Interviewer: How does a small helical binder cover a patch of exposed hydrophobic side chains while satisfying the charges and backbone groups around it? That is the problem posed by this site on a MoaD/ThiS family protein from a Candidatus Bathyarchaeota archaeon.

The target sequence: MVMKVKIKYGGLFSELTKKEGEELILDGESLNVSQLIAKLFNTYIDLAKFFENSPTKIFEYSMIFVNNKIVNPNEMSSTRLSGDDLVMFMPVVTGG

The starting binder, 65 residues long: DEAEAIAALLLAAFEAGDDEHLRAVLRKIARIVEQSEDFDAEPFFELFEEVMERVREALRRRRRQ

Co-folded model of the target and the binder:
């Protein structure tokens, strides 16, 4: 079964990915938020460089939502994504 | 309004120049969001984008002065 998730990139995330958002098609097994972040680091070198390949640094400077629920750093590995989920990255850093 | 209040907190954290203030502001926002029933994240995303634009503009003005 093909799982598809939607992503919206706030501020700095939009700058580093050069996208306002995207849809990612995932394997038939669900991913958690930590695995999603790892995929994004592998796709976007500027994003990985800024956050030093550290999902923890994203949470230090950003809020992450899955649908209407904020994801806390201690929940990134236990927060599973489902089809049609919306993941939003809301950074507080301005870049540069 | 909420955008103005959040922007003021973030601007103060940036002026302090240390990561602990910024992280404290983030934790405060997260607690407010977690305590809110029927939270609607997409309008909040748009609000937060406005907040960050106000913060960026304020920082640019300070650097020019």
């Amino acid at each position: 079964m093909v799982m598809k998730v939607k992503i919206k990139y706030g501020g700095l995330f939009s700058e580093l990915t050069k996208k306002e958002g995207e849809e990612l098609i995932l394997d038939g097994e669900s991913l958690n938020v930590s695995q999603l972040i790892a995929k994004l680091f592998n796709t976007y070198i500027d994003l990985a460089k800024f956050f030093e390949n550290s999902p923890t640094k994203i949470f230090e400077y950003s809020m992450i939502f899955v649908n209407n629920k904020i994801v806390n750093p201690n929940e990134m590995s236990s927060t599973r994504l489902s089809g049609d989920d919306l993941v939003m990255f809301m950074p507080v850093v301005t870049g540069g | 309004d909420e955008a103005e209040a959040i922007a003021a907190l973030l601007l103060a954290a940036f002026e302090a120049g240390d990561d602990e203030h910024l992280r404290a502001v983030l934790r405060k926002i997260a607690r407010i969001v977690e305590q809110s029933e029927d939270f609607d994240a997409e309008p909040f995303f748009e609000l937060f984008e406005e907040v960050m634009e106000r913060v960026r503009e304020a920082l640019r003005r300070r650097r020019r002065q």

Designer: The structures and binding effects here are all computed, not measured. The binder's second helix lies across target Y61, M63 and I70. Its third covers target F65, M88, M90 and V92 and pairs a charge with target K8. Each mutant is compared with the parent, the best design so far.

Interviewer: What does F39N do to the binder?

Designer: F39, in the loop between those helices, rests on target F65 and hydrogen-bonds through the backbone to target N68. The mutant comes out far behind in the prediction, with no reliable placement on the target. A small polar amide is probably a poor substitute for a ring against F65.

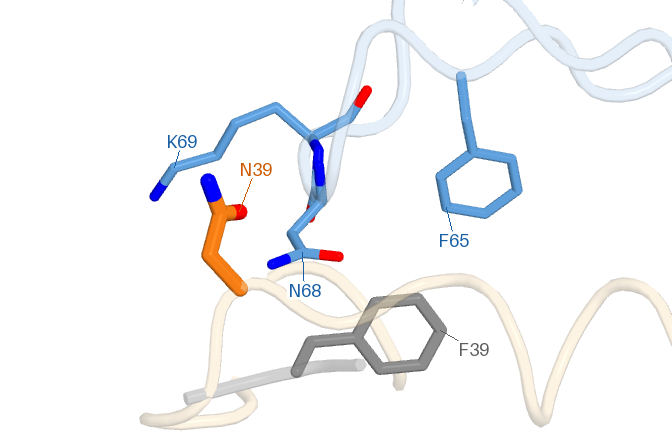
F39N overlaid on the parent's pose near target F65, N68 and K69, with the old side chain gray, the new one orange and target residues blue. Each close-up shows one of several predicted models, with close polar atoms joined by dashes; the text goes by what most predictions agree on, which may be fewer bonds.

Interviewer: And A41N with F48M?

Designer: Both are in the third helix. A41 sits against target F65 and N68, with a backbone hydrogen bond to N68, while F48 covers target M63, M90, P91 and V92. Predicted binding is much weaker, and no convincing complex forms. Asparagine may crowd a tight spot, or methionine may cover less than the ring did, but the effects cannot be separated.

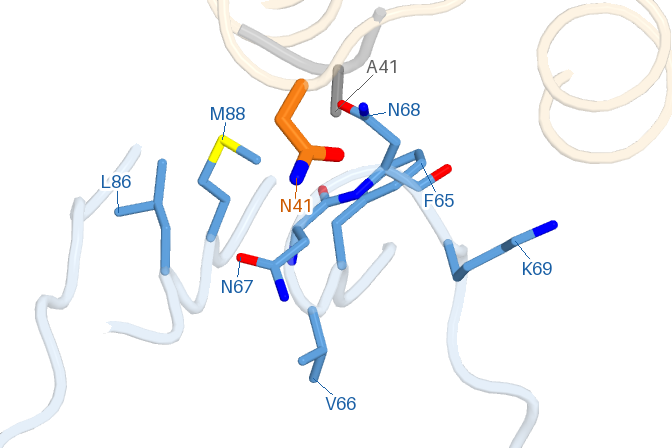
A41N overlaid on the parent's pose near target F65, N68 and M88.

Interviewer: What about E34F, in the second helix?

Designer: E34 leans on target I70 and hydrogen-bonds to target N72. This mutant is predicted to bind more weakly. Phenylalanine still touches I70 but cannot make that bond, and new contacts from binder F14 to target V92 and T94 do not compensate. The rigid ring may simply fit poorly here.

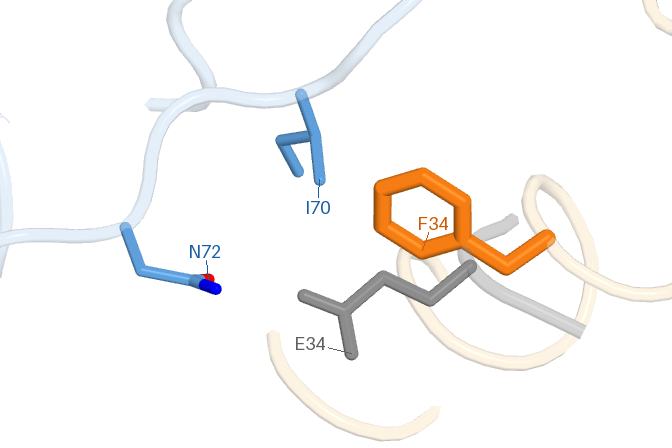
E34F beside target I70 and N72.

Interviewer: How does I32E fare?

Designer: I32, also in the second helix, has no regular contact with the target. The mutant comes out ahead in the prediction and becomes the parent. Glutamate makes no steady contact either, but binder L26 and A30 now reach target M63, while F48 leaves target P91. Any benefit seems indirect, perhaps through how the helix settles.

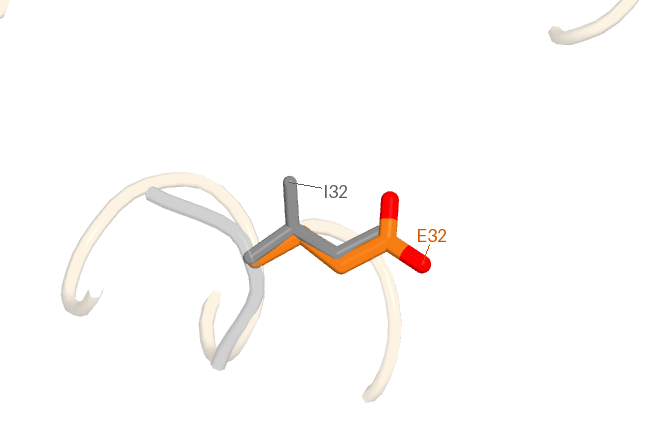
I32E, with no target residue close enough to be drawn.

Interviewer: Suppose E46D and M52F go into the third helix together.

Designer: In this parent, E46 forms a salt bridge with target K8, and M52 lies against target V92. The pair falls behind in the prediction. The shorter aspartate only grazes K8, and the ring meets target G11, V93 and T94 in place of V92. Either change could be responsible.

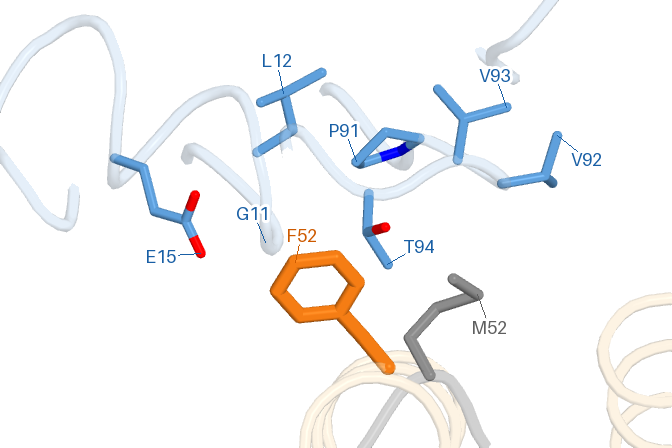
M52F, in the double mutant, among target G11, V92, V93 and T94.

Interviewer: And M52F alone?

Designer: This isolates the replacement of the methionine on target V92. Predicted binding is again weaker. The ring turns to target G11 and T94, binder R56 gains a salt bridge with target E15, and binder F39 loses its backbone bond to target N68. A flexible chain probably fits this spot better than a rigid ring.

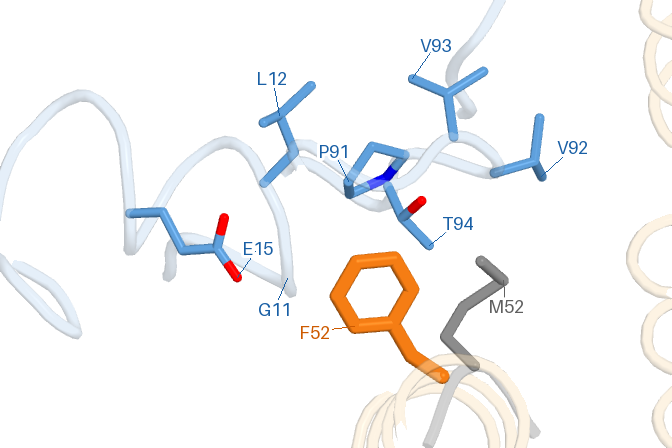
M52F alone, near target G11, E15, V92 and T94.

Interviewer: What happens with R23Y?

Designer: R23, in the second helix, lies along target E60 and hydrogen-bonds to target Y61. The prediction puts the mutant behind the parent. Tyrosine keeps the E60 contact but loses the bond, and binder A30 moves from target M63 to I70. Losing a positive charge beside an acidic residue may contribute.

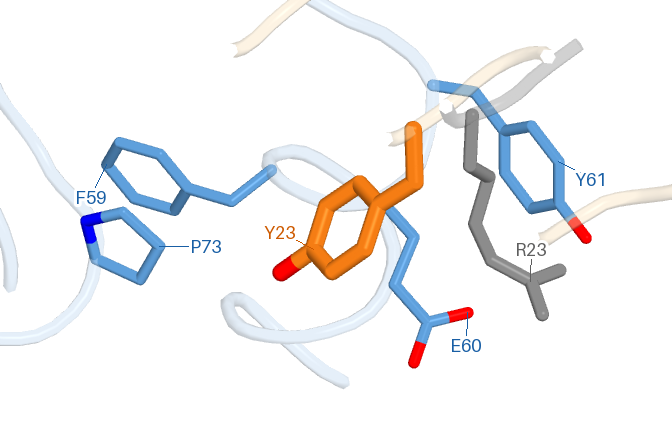
R23Y beside target E60 and Y61.

Interviewer: How about L26M with E34M?

Designer: In the second helix, L26 touches target Y61, S62, M63 and V92, and E34 has its contacts with target I70 and N72. This mutant is predicted to bind more tightly, so both changes are carried forward. M26 keeps the same partners, and M34 stays on I70 without the N72 bond, which is evidently dispensable in this combination. Binder F39 trades its backbone bond to target N68 for packing there. Flexible nonpolar chains may mold well to this surface, though neither change can take sole credit.

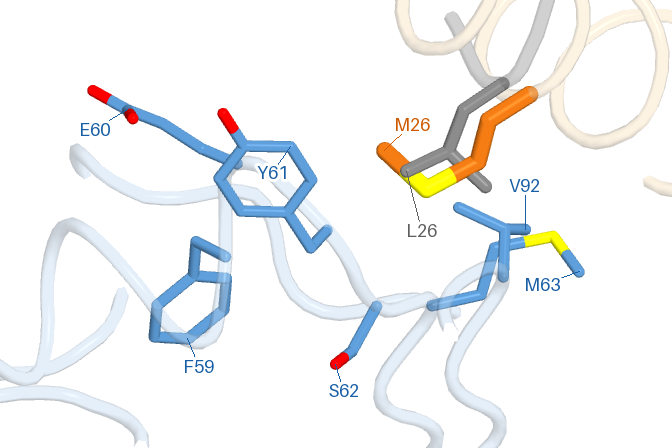
L26M against target Y61, S62, M63 and V92.

Interviewer: From there, what do M34L and E46Q do?

Designer: M34 rests on target I70, and E46 pairs with target K8. Together the changes put the mutant far behind in the prediction. Leucine still touches I70, but neutral glutamine hardly reaches K8, and binder I29 loses target M63. The missing salt bridge is a plausible cause, although leucine's branched shape could matter too.

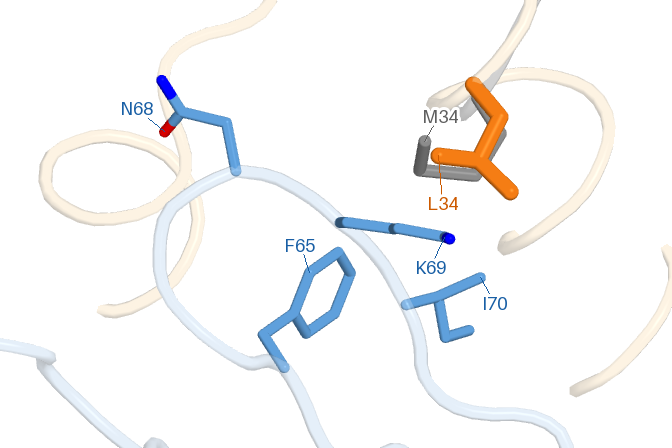
M34L near target F65, K69 and I70.

Interviewer: Take D1S, M52F and A58E together.

Designer: D1, at the binder's tip, and A58, in the third helix, have no lasting target contact, while M52 lies on target V92. The mutant is predicted to bind far more weakly. S1 and E58 stay clear of the target, and the ring moves to target V93. The second helix shifts, with D19 leaving target Y61 and L22 leaving V92. M52F is the natural suspect, given its result alone.

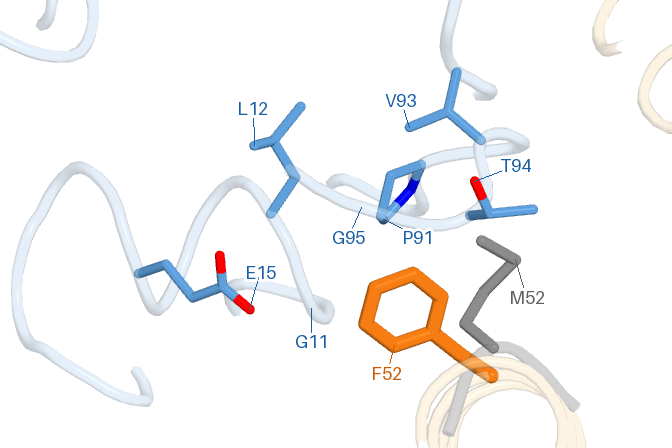
M52F near target P91, V93 and T94.

Interviewer: What if M52F comes with V33Y and E46D?

Designer: V33, in the second helix, just brushes target F65. E46 pairs with target K8, and M52 sits on target V92. Here the prediction drops far below the parent. Y33 finds no steady partner, D46 holds the salt bridge, the ring touches target V92 and V93, and the second helix shifts similarly. Keeping a V92 contact is apparently not enough, so shape may matter at position 52.

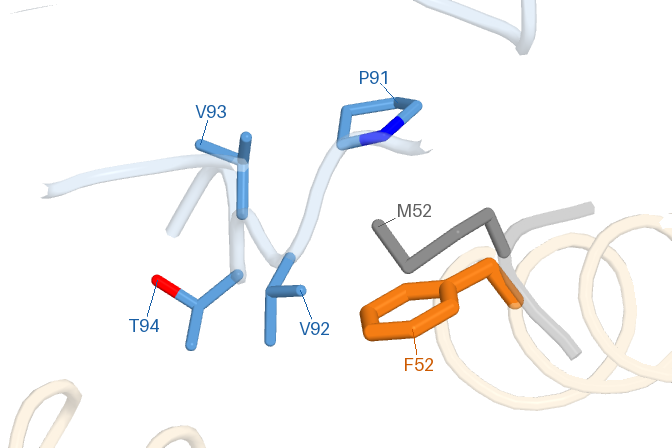
M52F beside target P91, V92, V93 and T94.

Interviewer: How do R23K, F39M and F45W fare together?

Designer: R23 contacts target E60 and Y61, and F39 lies on target F65 and N68. F45, in the third helix, nestles among target K8, Y9, G10, M88 and M90. The mutant comes out far behind, with no dependable predicted pose. Tryptophan may be too large for that space, but the shorter lysine or the lost ring at 39 could also be to blame.

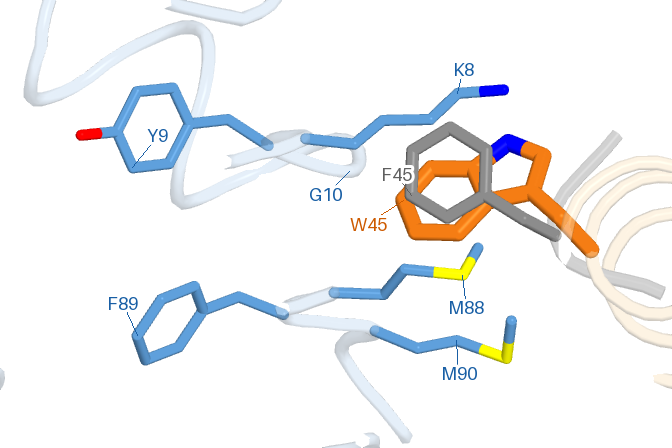
F45W among target K8, Y9, G10, M88 and M90.

Interviewer: And A5E with M52F?

Designer: A5, in the first helix, sits away from the interface, and M52 has its usual contact with target V92. Much weaker binding is predicted. E5 makes no steady contact, the ring goes to target V93, and binder D19 switches from target Y61 to T94. This fits a poorly accommodated ring at 52, though A5E may contribute.

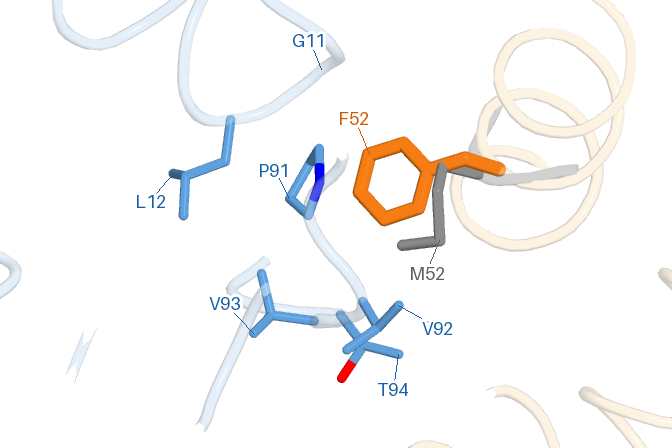
M52F near target G11, V92, V93 and T94.

Interviewer: What about reversing a charge with R23E?

Designer: That replaces the arginine lying along target E60 and bonding to target Y61. The mutant lands far behind in the prediction. Glutamate ends up against target V92 and V93, while binder R27 bonds to the backbone of target F59 and E60. Repulsion from E60 could explain why an acid fares worse here than tyrosine does.

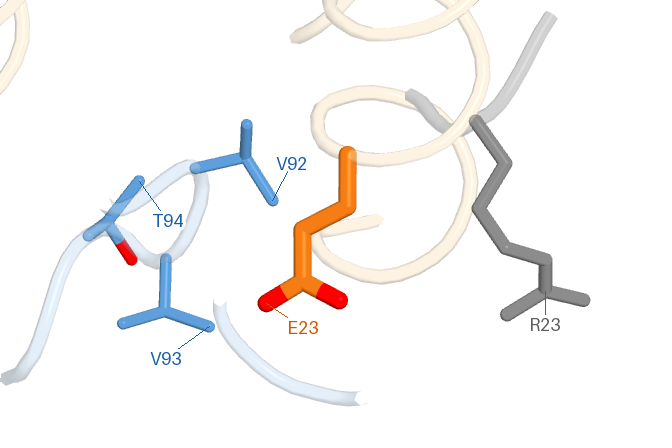
R23E near target V92, V93 and T94, with the parent overlaid on the mutant's pose.

Interviewer: What comes of D18S, F45A and L59V?

Designer: In this parent, neither D18, in a loop, nor L59, in the third helix, holds a steady target contact. F45 fills the space between target K8, Y9, G10, M88 and M90. Predicted binding is far weaker, and the binder has no clear docking position. Alanine would leave much of that space empty, making it the likeliest cause, though it is not isolated.

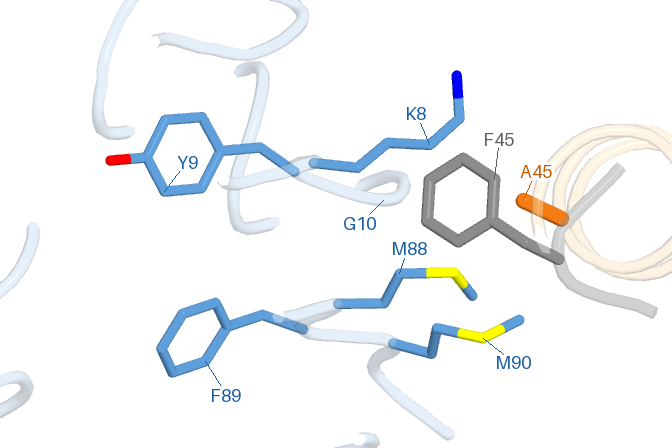
F45A among target K8, Y9, G10, M88 and M90.

Interviewer: And the combination of V33Y, E46D and A58E?

Designer: V33 grazes target F65, E46 pairs with target K8, and A58 is off the interface. The mutant is predicted to bind more tightly and becomes the parent. D46 keeps the salt bridge, while Y33 and E58 make no steady contact. Binder D19 and L22 move to target T94, and R23 reaches target V92. Similar shifts occur in mutants that fall behind, so the contacts do not explain the gain. Compared with the earlier V33Y and E46D mutant, this one retains M52 and adds A58E.

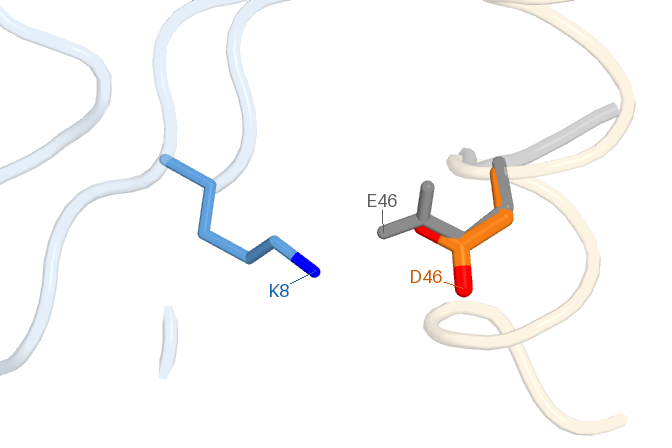
E46D beside target K8.

Interviewer: Which design is best overall?

Designer: That one, carrying L26M, I32E, V33Y, E34M, E46D and A58E. It comes out far ahead of the start in the prediction, with a confidently modelled interface.

Its sequence: DEAEAIAALLLAAFEAGDDEHLRAVMRKIAREYMQSEDFDAEPFFDLFEEVMERVREELRRRRRQ

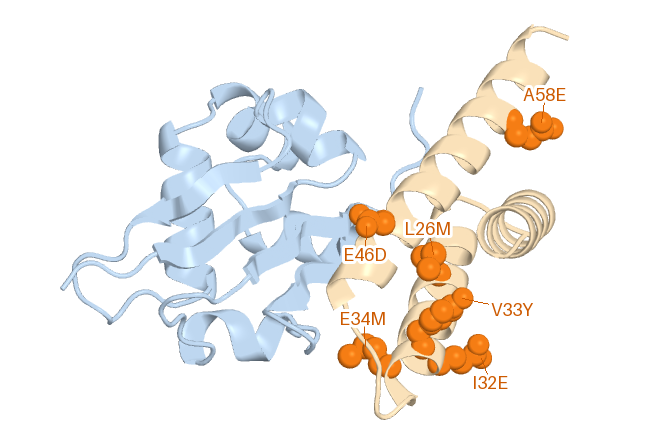
The final complex, with the target pale blue, the binder pale orange and side chains that differ from the start as orange spheres.

Interviewer: So what does this target want from a binder?

Designer: The predictions favor a broad nonpolar face. Binder F39 and F44 cover target F65, with small A41 beside N68, while F45 and F48 cover the stretch from M88 to V92. Of these, only F39 is changed in isolation. Flexible methionines appear to suit binder positions 26 and 52, against target V92, and position 34, against target F65, K69 and I70.

Around that face, the favored design has acids at 42 and 46 for target K8, E49 bonding to the backbone of target G11, and R27 bonding to the backbone around target E60. It retains R23 and accepts glutamate at 32 and 58, off the interface.

The predictions argue against phenylalanine at 34 or 52, asparagine at 39, and tyrosine or glutamate at 23. Less certainly, because these changes come with others, they discourage resizing F45, altering A41 or F48, and removing the charge at 46.